A histidine flanked by two glutamates sits in a loop of this cyanobacterial glutaredoxin, close to a hydrophobic patch of proline, isoleucine and leucine. That surface was the site for a helical minibinder of 74 residues.

Target sequence: MKITVVKKMKADGTLCRKSANVIDDLNRLGLVDQIDEFVVAEEHEPTSQGIALALKHNVDAAPFFIVEEGDSTRVYTTYFLFLKEIFNQEVSEDDEIAEIMAQNPDLSFI

Starting binder: NEEEEEEEEENMTFRELFIRRGRKAESIEEKMAYYLAAFLMALNALLSGSGSAKAMREYREAERQLEELRAQAQ

Predicted starting complex, target first:
Amino acid sequence: MKITVVKKMKADGTLCRKSANVIDDLNRLGLVDQIDEFVVAEEHEPTSQGIALALKHNVDAAPFFIVEEGDSTRVYTTYFLFLKEIFNQEVSEDDEIAEIMAQNPDLSFI
Amino acid sequence: NEEEEEEEEENMTFRELFIRRGRKAESIEEKMAYYLAAFLMALNALLSGSGSAKAMREYREAERQLEELRAQAQ
């Protein structure tokens, strides 16, 4: 199983807030060393490797998570779902729902 | 204000970001890079069946800009 985390970087060389929060959380949980590869999507460089991966997997935002197992590839765009399914972390359902709603504002219809 | 602009960009999709940056870029090379990325991402959204009126507008804008930029680079 190979796990790749694609993180978004601003032109000044600092991580975008959501990407920084994910990395900080992985460090807090002691999971960083289980990530096989960190790839950067640079906002000012649309040819960066992270943008290429986003195009390949039809993803429109970072951070996102690529999990390769044998011939199968899974792509997570929700951090808390990635934590829950890949690392069996106990994740608050309220936090998971909040993340999904923030990523999909049209879903707030009811 | 620069802080408000950065907060807006952090919430943008790659397509939105690249359209916005393509409009603001001054060099032909930068404009082509941004609009090509926006074009390909909008195309992927439309072909995957997850397209929208927004994705179609982004696709058409990027396409039009790339055609114009190729003519300028001629």
């Amino acid at each position: 199983m190979k796990i790749t985390v694609v993180k978004k970087m601003k032109a000044d060389g600092t991580l975008c807030r959501k990407s920084a929060n994910v990395i900080d959380d992985l460090n807090r949980l002691g999971l960083v060393d289980q990530i096989d590869e960190f790839v950067v999507a640079e906002e000012h460089e649309p040819t960066s490797q992270g943008i290429a991966l986003a195009l390949k997997h039809n993803v429109d935002a970072a951070p996102f998570f690529i999990v390769e197992e044998g011939d199968s590839t899974r792509v997570y765009t929700t951090y808390f779902l990635f934590l829950k399914e890949i690392f069996n972390q106990e994740v608050s359902e309220d936090d998971e729902i909040a993340e999904i709603m923030a990523q999909n504002p049209d879903l707030s219809f009811i | 204000n620069e802080e408000e602009e950065e907060e807006e960009e952090e919430n943008m999709t790659f397509r939105e970001l690249f359209i916005r940056r393509g409009r603001k870029a001054e060099s032909i090379e930068e404009k082509m890079a941004y609009y090509l990325a926006a074009f390909l991402m909008a195309l992927n959204a439309l072909l995957s069946g997850s397209g929208s009126a927004k994705a179609m507008r982004e696709y058409r804008e990027a396409e039009r800009q790339l055609e114009e930029l190729r003519a300028q680079a001629q």

Every structure and every binding outcome here was predicted by computer, and none was measured. Each step made replacements in the parent, the best binder up to that point, and was compared with it. Replaced residues always belong to the binder, and target residues are labelled as such.

## Step 1: F14L+R21K

In the binder's second helix, F14 nestled among target K8, A41, I51, A54, D60, A61 and A62, while R21 formed a salt bridge with target E43. Under F14L+R21K, predicted affinity barely moved, and the parent stayed.

L14 reached only target I51, D60 and A61 but kept the backbone hydrogen bond to D60. K21 traded the salt bridge for a hydrogen bond to target H44. A smaller hydrophobic residue at 14 seemed tolerable, at least in this pairing.

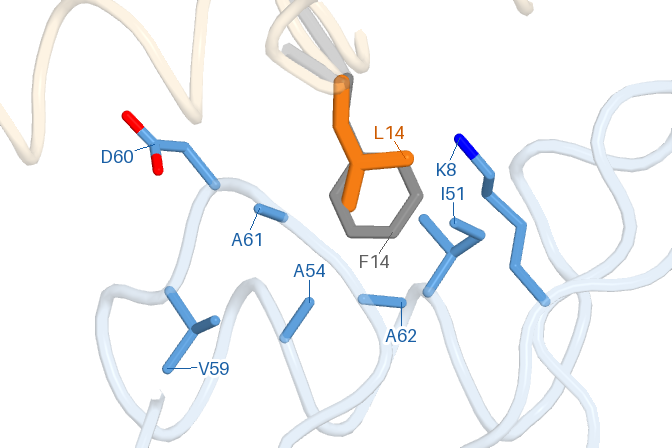
F14L beside target I51, D60 and A61, with the old side chain gray, the new one orange and target residues blue. Here and below, any dashes link polar atoms that lie close in one sampled model; the text follows the consensus of the predictions, so the two can differ.

## Step 2: L17F+F18Y+L40Y+M41P

L17 rested on target E43, and F18 on target P46 and I51. In the third helix, M41 lay against target L55, which L40 grazed. The computed verdict was a badly impaired binder.

No reliable complex emerged. Proline breaks a helix's hydrogen bonding, making M41P a suspect, though the other three replacements added bulk at the interface.

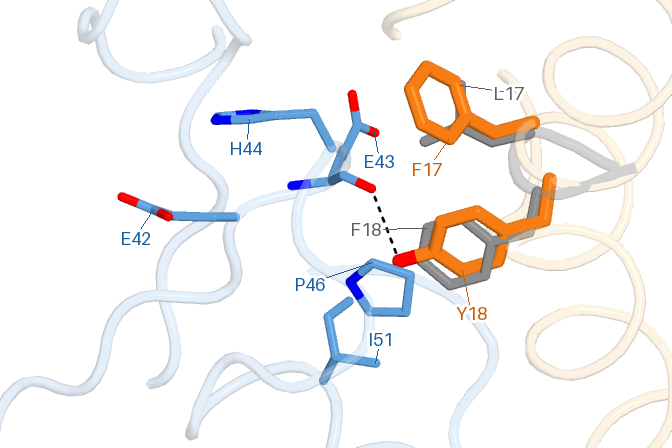
F18Y and L17F near target E43, P46 and I51.

## Step 3: E6L+R21K

E6, in the first helix, brushed target K10, and R21 paired with target E43. After E6L+R21K, the binder was expected to bind much as before, so the parent remained.

L6 found no lasting partner, and K21 merely leaned on target E43. The salt bridge had now twice appeared dispensable.

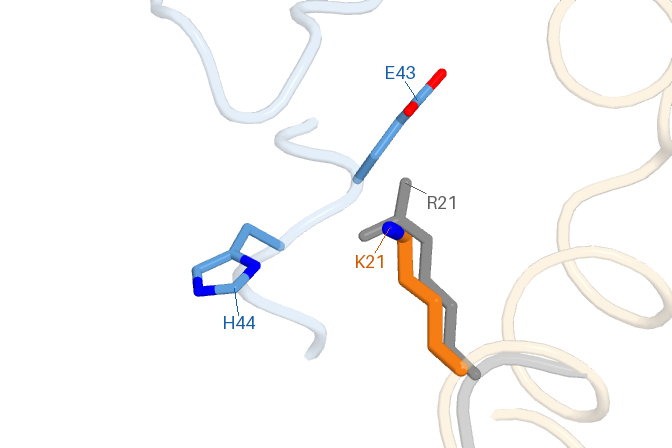
R21K beside target E43 and H44.

## Step 4: T13K+F18Y

T13, in a binder loop, touched target D60, and F18 covered target P46 and I51. For this variant, modelled affinity declined.

K13 gained a salt bridge to target D60, and Y18 hydrogen-bonded to the backbone of target E42 and E43. However, binder E10 stopped packing against target R17. The new polar bonds may not have repaid the cost of shedding water.

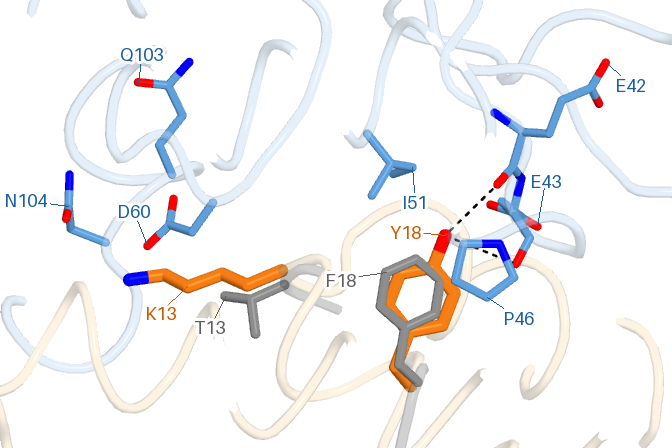
F18Y and T13K with target E42, E43, P46, I51 and D60.

## Step 5: E7Q+R21W

E7 had no stable contact, while R21 had its bridge to target E43. In the prediction, binding deteriorated.

Q7 skimmed target R17, and W21 spread over target E43 through P46 and I51. The larger contact does not explain the decline. Possibly the big ring shifted the fit, or losing E7's charge near an arginine hurt.

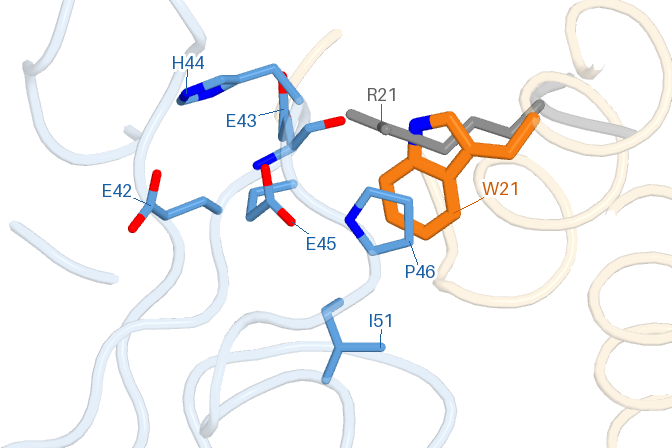
R21W near target E43, H44, P46 and I51, with the old binder laid onto the new pose.

## Step 6: E9I+A37V

E9 sat close to target E43, acid against acid, and A37 in the third helix scarcely reached target P46 and L55. With E9I+A37V, the binder was modelled to grip better, and it became the parent.

I9 only grazed target K8, but the repulsion was gone, and V37 settled onto target P46. Binder E7 gained a salt bridge with target R17, and E10 a hydrogen bond to the backbone of target K18. Charge relief and snugger packing could each have helped.

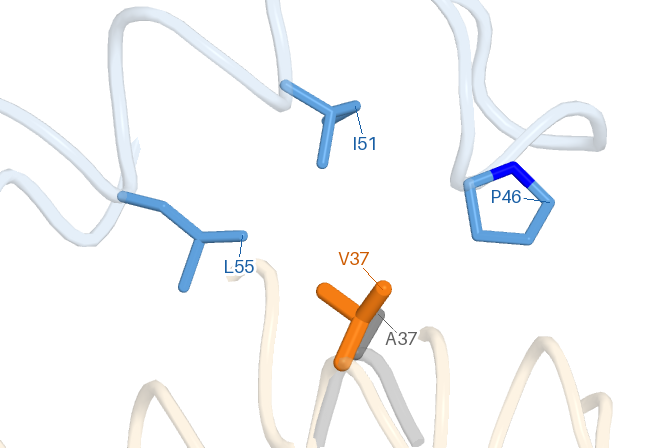
A37V beside target P46, I51 and L55.

## Step 7: E7D+E10Y+F14M+R15D

E7 bridged to target R17, and E10 hydrogen-bonded to the backbone of target R17 and K18. F14 filled its pocket, and R15 paired with target D60. Predicted affinity fell sharply.

The binder had no trustworthy placement. Plausibly, tyrosine could not reproduce E10's bonds, and D15 put an acid where the target already had one.

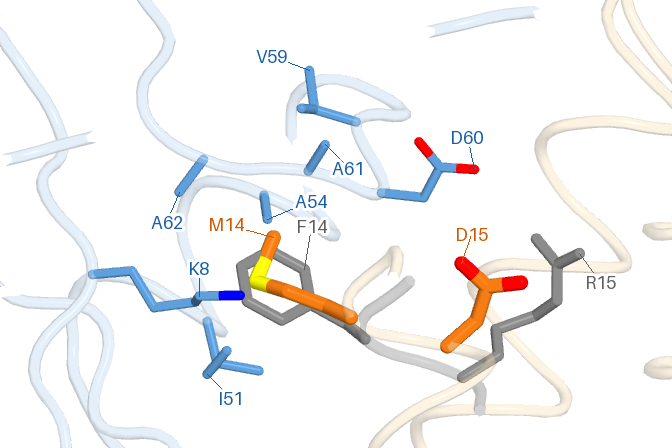
F14M and R15D near target I51, A54, D60 and A61.

## Step 8: E7R+E10Q+F14W+M41Y

E7 and E10 held the region around target R17, F14 occupied the pocket, and M41 touched target L55. The models judged this a severely impaired binder.

W14 added a hydrogen bond to target E43, and Y41 one to the backbone of target V59. But R7 lost the salt bridge, Q10 lost the backbone bonds, and binder F18 left target P46. Removing both acids probably loosened the first helix, while the larger rings may have displaced their neighbours.

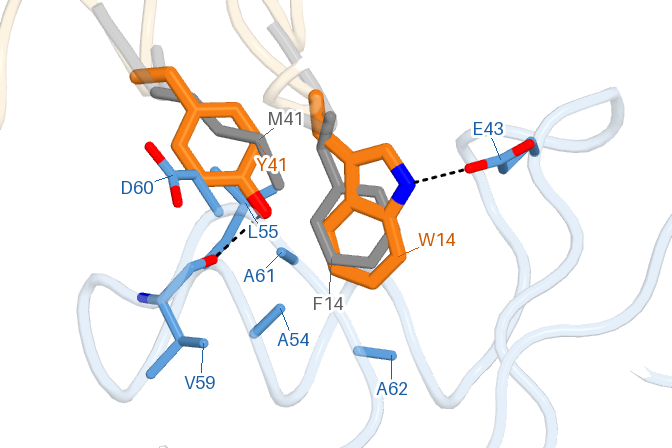
F14W and M41Y with target E43, L55, V59 and D60.

## Step 9: E6Q+R21D

E6 brushed target K10, while R21 engaged target E43 and H44. After E6Q+R21D, the binder was expected to bind tighter, and both replacements were carried forward.

Q6 packed against target K10 and hydrogen-bonded to target E43, while D21 hydrogen-bonded to target H44. Binder I9 now reached both E43 and H44 on the target. Unlike glutamate, glutamine can donate a hydrogen bond to an acid, and aspartate suits a histidine, so either could underlie the gain.

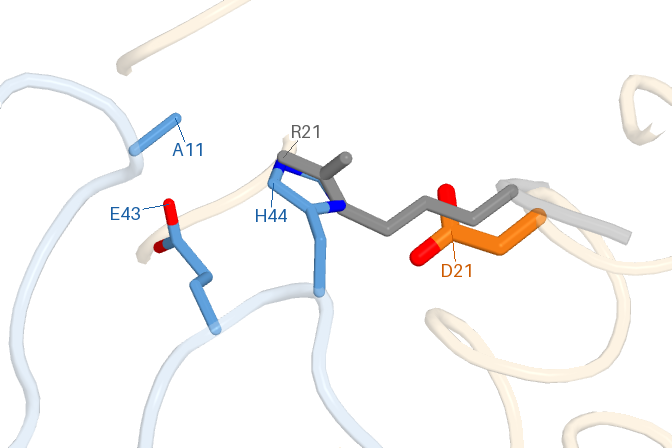
R21D beside target E43 and H44.

## Step 10: E7M+E10W+V37S+N44L

E7 and E10 bonded to target R17, V37 sat on target P46, and N44 hydrogen-bonded to the backbone of target L55. Computed affinity declined steeply.

No dependable pose was found. Three polar contacts lost the groups that made them and a hydrophobic one turned polar, so the blame could not be assigned.

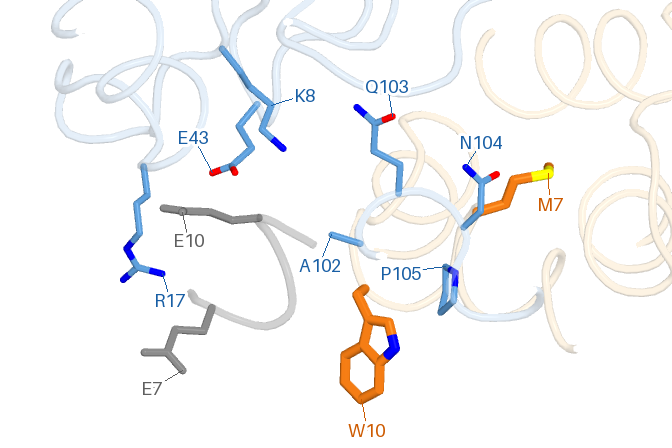
E10W and E7M near target K8, R17 and E43, with the variant laid onto the earlier pose.

## Step 11: I9R+E10D+F14H+L17E

I9 and L17 lay against target E43, E10 bonded to the backbone of target R17, and F14 sat in the pocket. Predicted binding deteriorated drastically.

Again the complex was uncertain. D10 kept the charge but shortened the reach, H14 brought polarity to a largely hydrophobic pocket, and E17 risked repelling target E43.

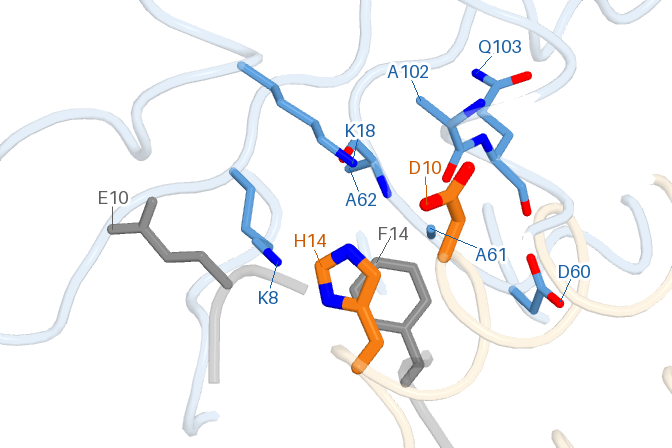
F14H and E10D near target K8, K18, D60 and A61, with the variant laid onto the earlier pose.

## Step 12: N11R+A38V+L43R+A73L

N11 grazed target K18, and binder A38, L43 and A73 had no lasting target contact. With these four replacements, the modelled grip improved, making this the new parent.

None of the new side chains touched the target consistently, so their contacts do not explain the gain. The effect may have been indirect, since binder E10 recovered contacts with target R17 and K18, and F14 with target A41.

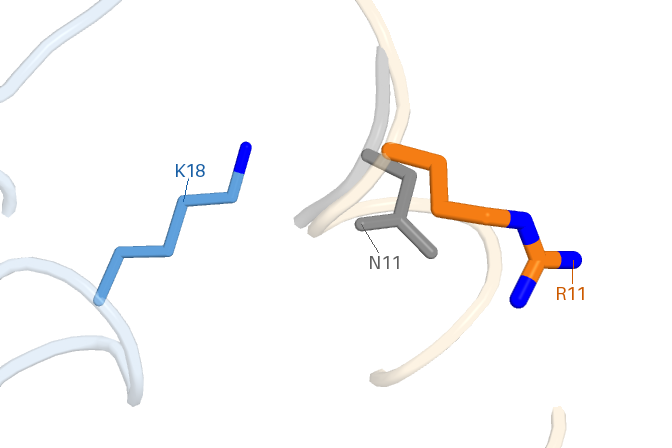
N11R beside target K18.

## Step 13: I9M+E10P+Y34F+A45L

I9 touched target E43, and E10 held the backbone of target R17 and K18. Y34 hydrogen-bonded to the backbone of target H44, and A45 skimmed target N58. Predicted affinity moved far downward.

No convincing pose remained. Proline may have distorted the first helix as well as removing the acid, and F34 lacked tyrosine's bonding hydroxyl.

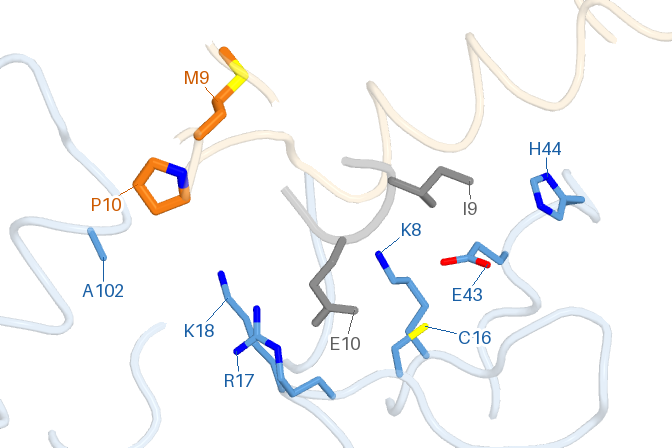
E10P and I9M near target R17, K18 and E43, with the variant laid onto the earlier pose.

## Step 14: Q6E+R11N+D21R+V37A

Q6 bonded to target E43 and D21 to target H44, V37 covered target P46 and I51, and R11 had no steady partner. Restoring these four starting residues gave a computed verdict of an impaired binder.

R21 regained its salt bridge, but E6 and A37 barely reached the target, and binder F18 lost target H44 and E45. The bridge apparently could not compensate for the thinner contacts around it.

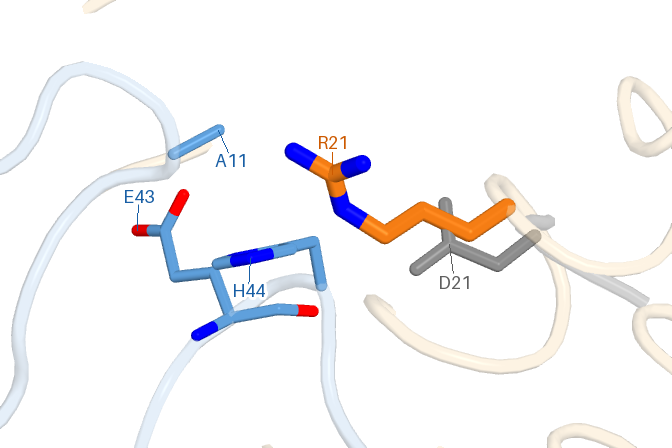
D21R beside target E43 and H44.

## Step 15: E10S+L17A+F18L+D21N

E10 held target R17 and K18, L17 touched target E43, F18 spanned target H44 to P46 and I51, and D21 bonded to target H44. The variant was expected to bind far more loosely.

S10 only brushed target K8, L18 kept just target P46, and N21 switched to the backbone of target E43, which A17 still touched. Binder Q6 lost its contacts too. The smaller side chains probably could not span the site.

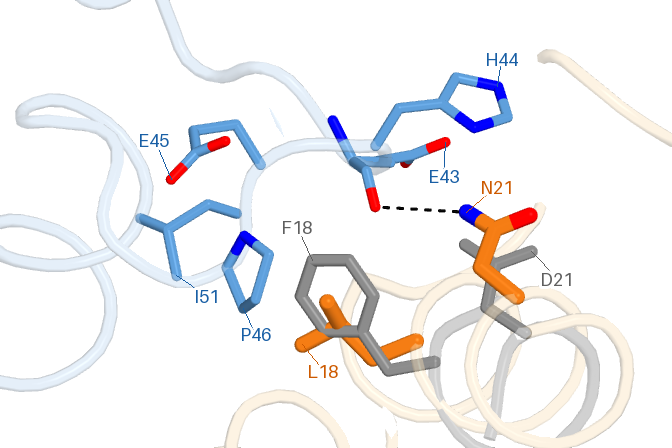
F18L and D21N with target E43, H44, P46 and I51.

## Step 16: E10R+F14L+A33D+N44D

E10 and F14 held their usual places, A33 grazed target P46, and N44 bonded to the backbone of target L55. Modelled affinity dropped heavily.

No credible complex formed. Since L14 had been tolerated earlier, suspicion fell on the others. R10 reversed the charge beside target R17 and K18, D33 put charge near the hydrophobic patch, and D44 lost an amide hydrogen bond donor.

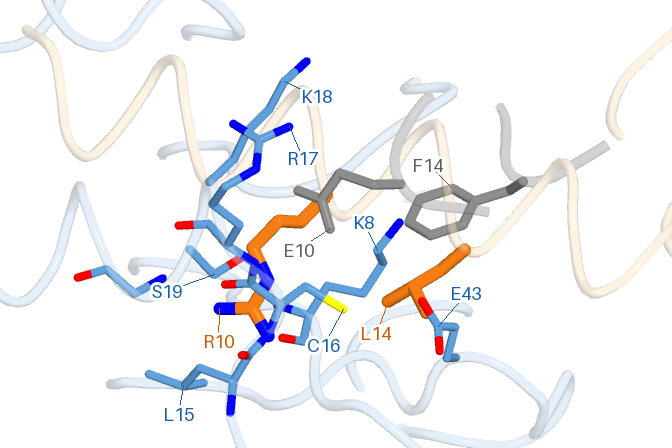
F14L and E10R near target K8, R17 and K18, with the variant laid onto the earlier pose.

## Step 17: Q6E+D21R+A25L+V37T

Q6 engaged target K10 and E43, D21 target H44, and V37 target P46 and I51, while A25 sat in a loop without stable contact. Predicted binding deteriorated.

R21 still bonded to target H44, and L25 found no partner. E6 lost the hydrogen bond, and the more polar T37 lost target I51. The resemblance to step 14 suggested that Q6, D21 and V37 mattered as a group.

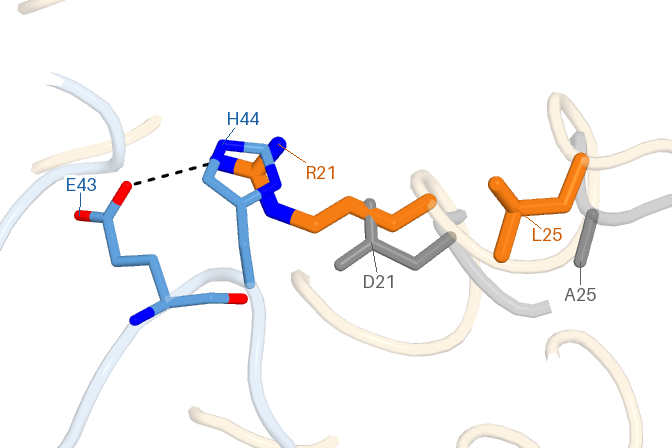
D21R and A25L near target E43 and H44.

## Step 18: E10F+D21S

E10 bonded to the backbone of target R17 and K18, and D21 to target H44. With E10F+D21S, the computed grip was much worse.

The binder could not be placed reliably. Phenylalanine cannot make glutamate's hydrogen bonds, and serine may have been a poor partner for the histidine.

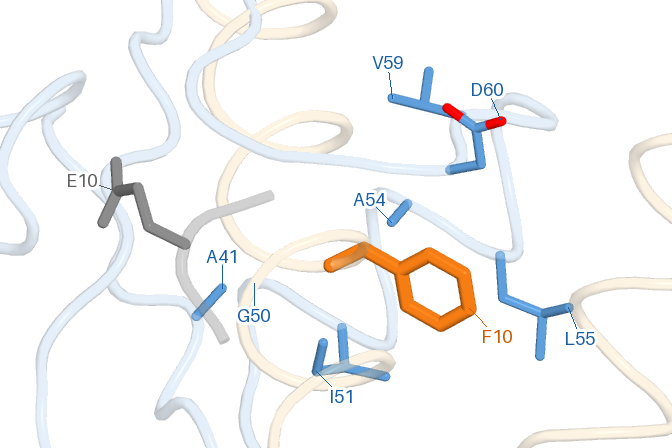
E10F with target I51, A54, L55 and D60, with the variant laid onto the earlier pose.

## What the target wants

The best design came from step 12 and carried E6Q+E9I+N11R+R21D+A37V+A38V+L43R+A73L. It had a confidently modelled interface and was predicted to bind far better than the starting binder.

Final binder: NEEEEQEEIERMTFRELFIRDGRKAESIEEKMAYYLVVFLMARNALLSGSGSAKAMREYREAERQLEELRAQLQ

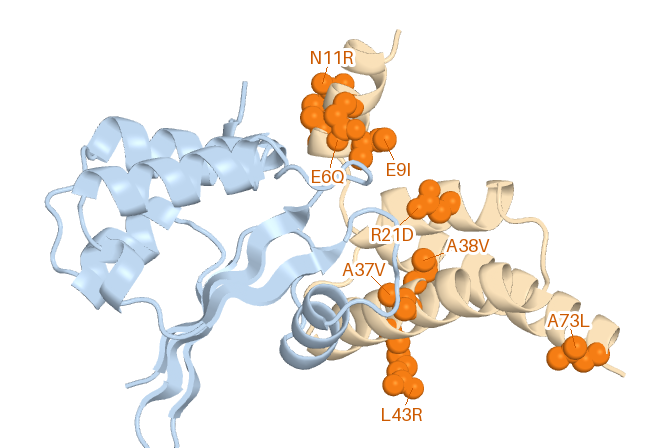
The final complex, with the target pale blue, the binder pale orange and side chains that differ from the start as orange spheres.

The predictions favored glutamate at binder position 10, bonded to the backbone of target R17 and K18, with E7 pairing with target R17. Every variant that replaced E10 fared far worse, even with aspartate or glutamine, although it was never replaced alone.

They also favored a hydrophobic centre, with F14 in the pocket by target I51, A54 and A61, F18 and V37 over target P46 and I51, and L40 and M41 on target L55. Leucine seemed acceptable at 14. Near target E43 and H44, the preferred set was an amide at 6, hydrophobic residues at 9 and 17, and aspartate at 21. Binder Y34, N44 and S48 supplied hydrogen bonds to target H44, L55 and N58, respectively.

Though drawn from combined replacements, the predictions argued against adding acids facing target E43 or D60, prolines within helices, polar residues on the hydrophobic patch, and bulkier rings chosen merely to add contact.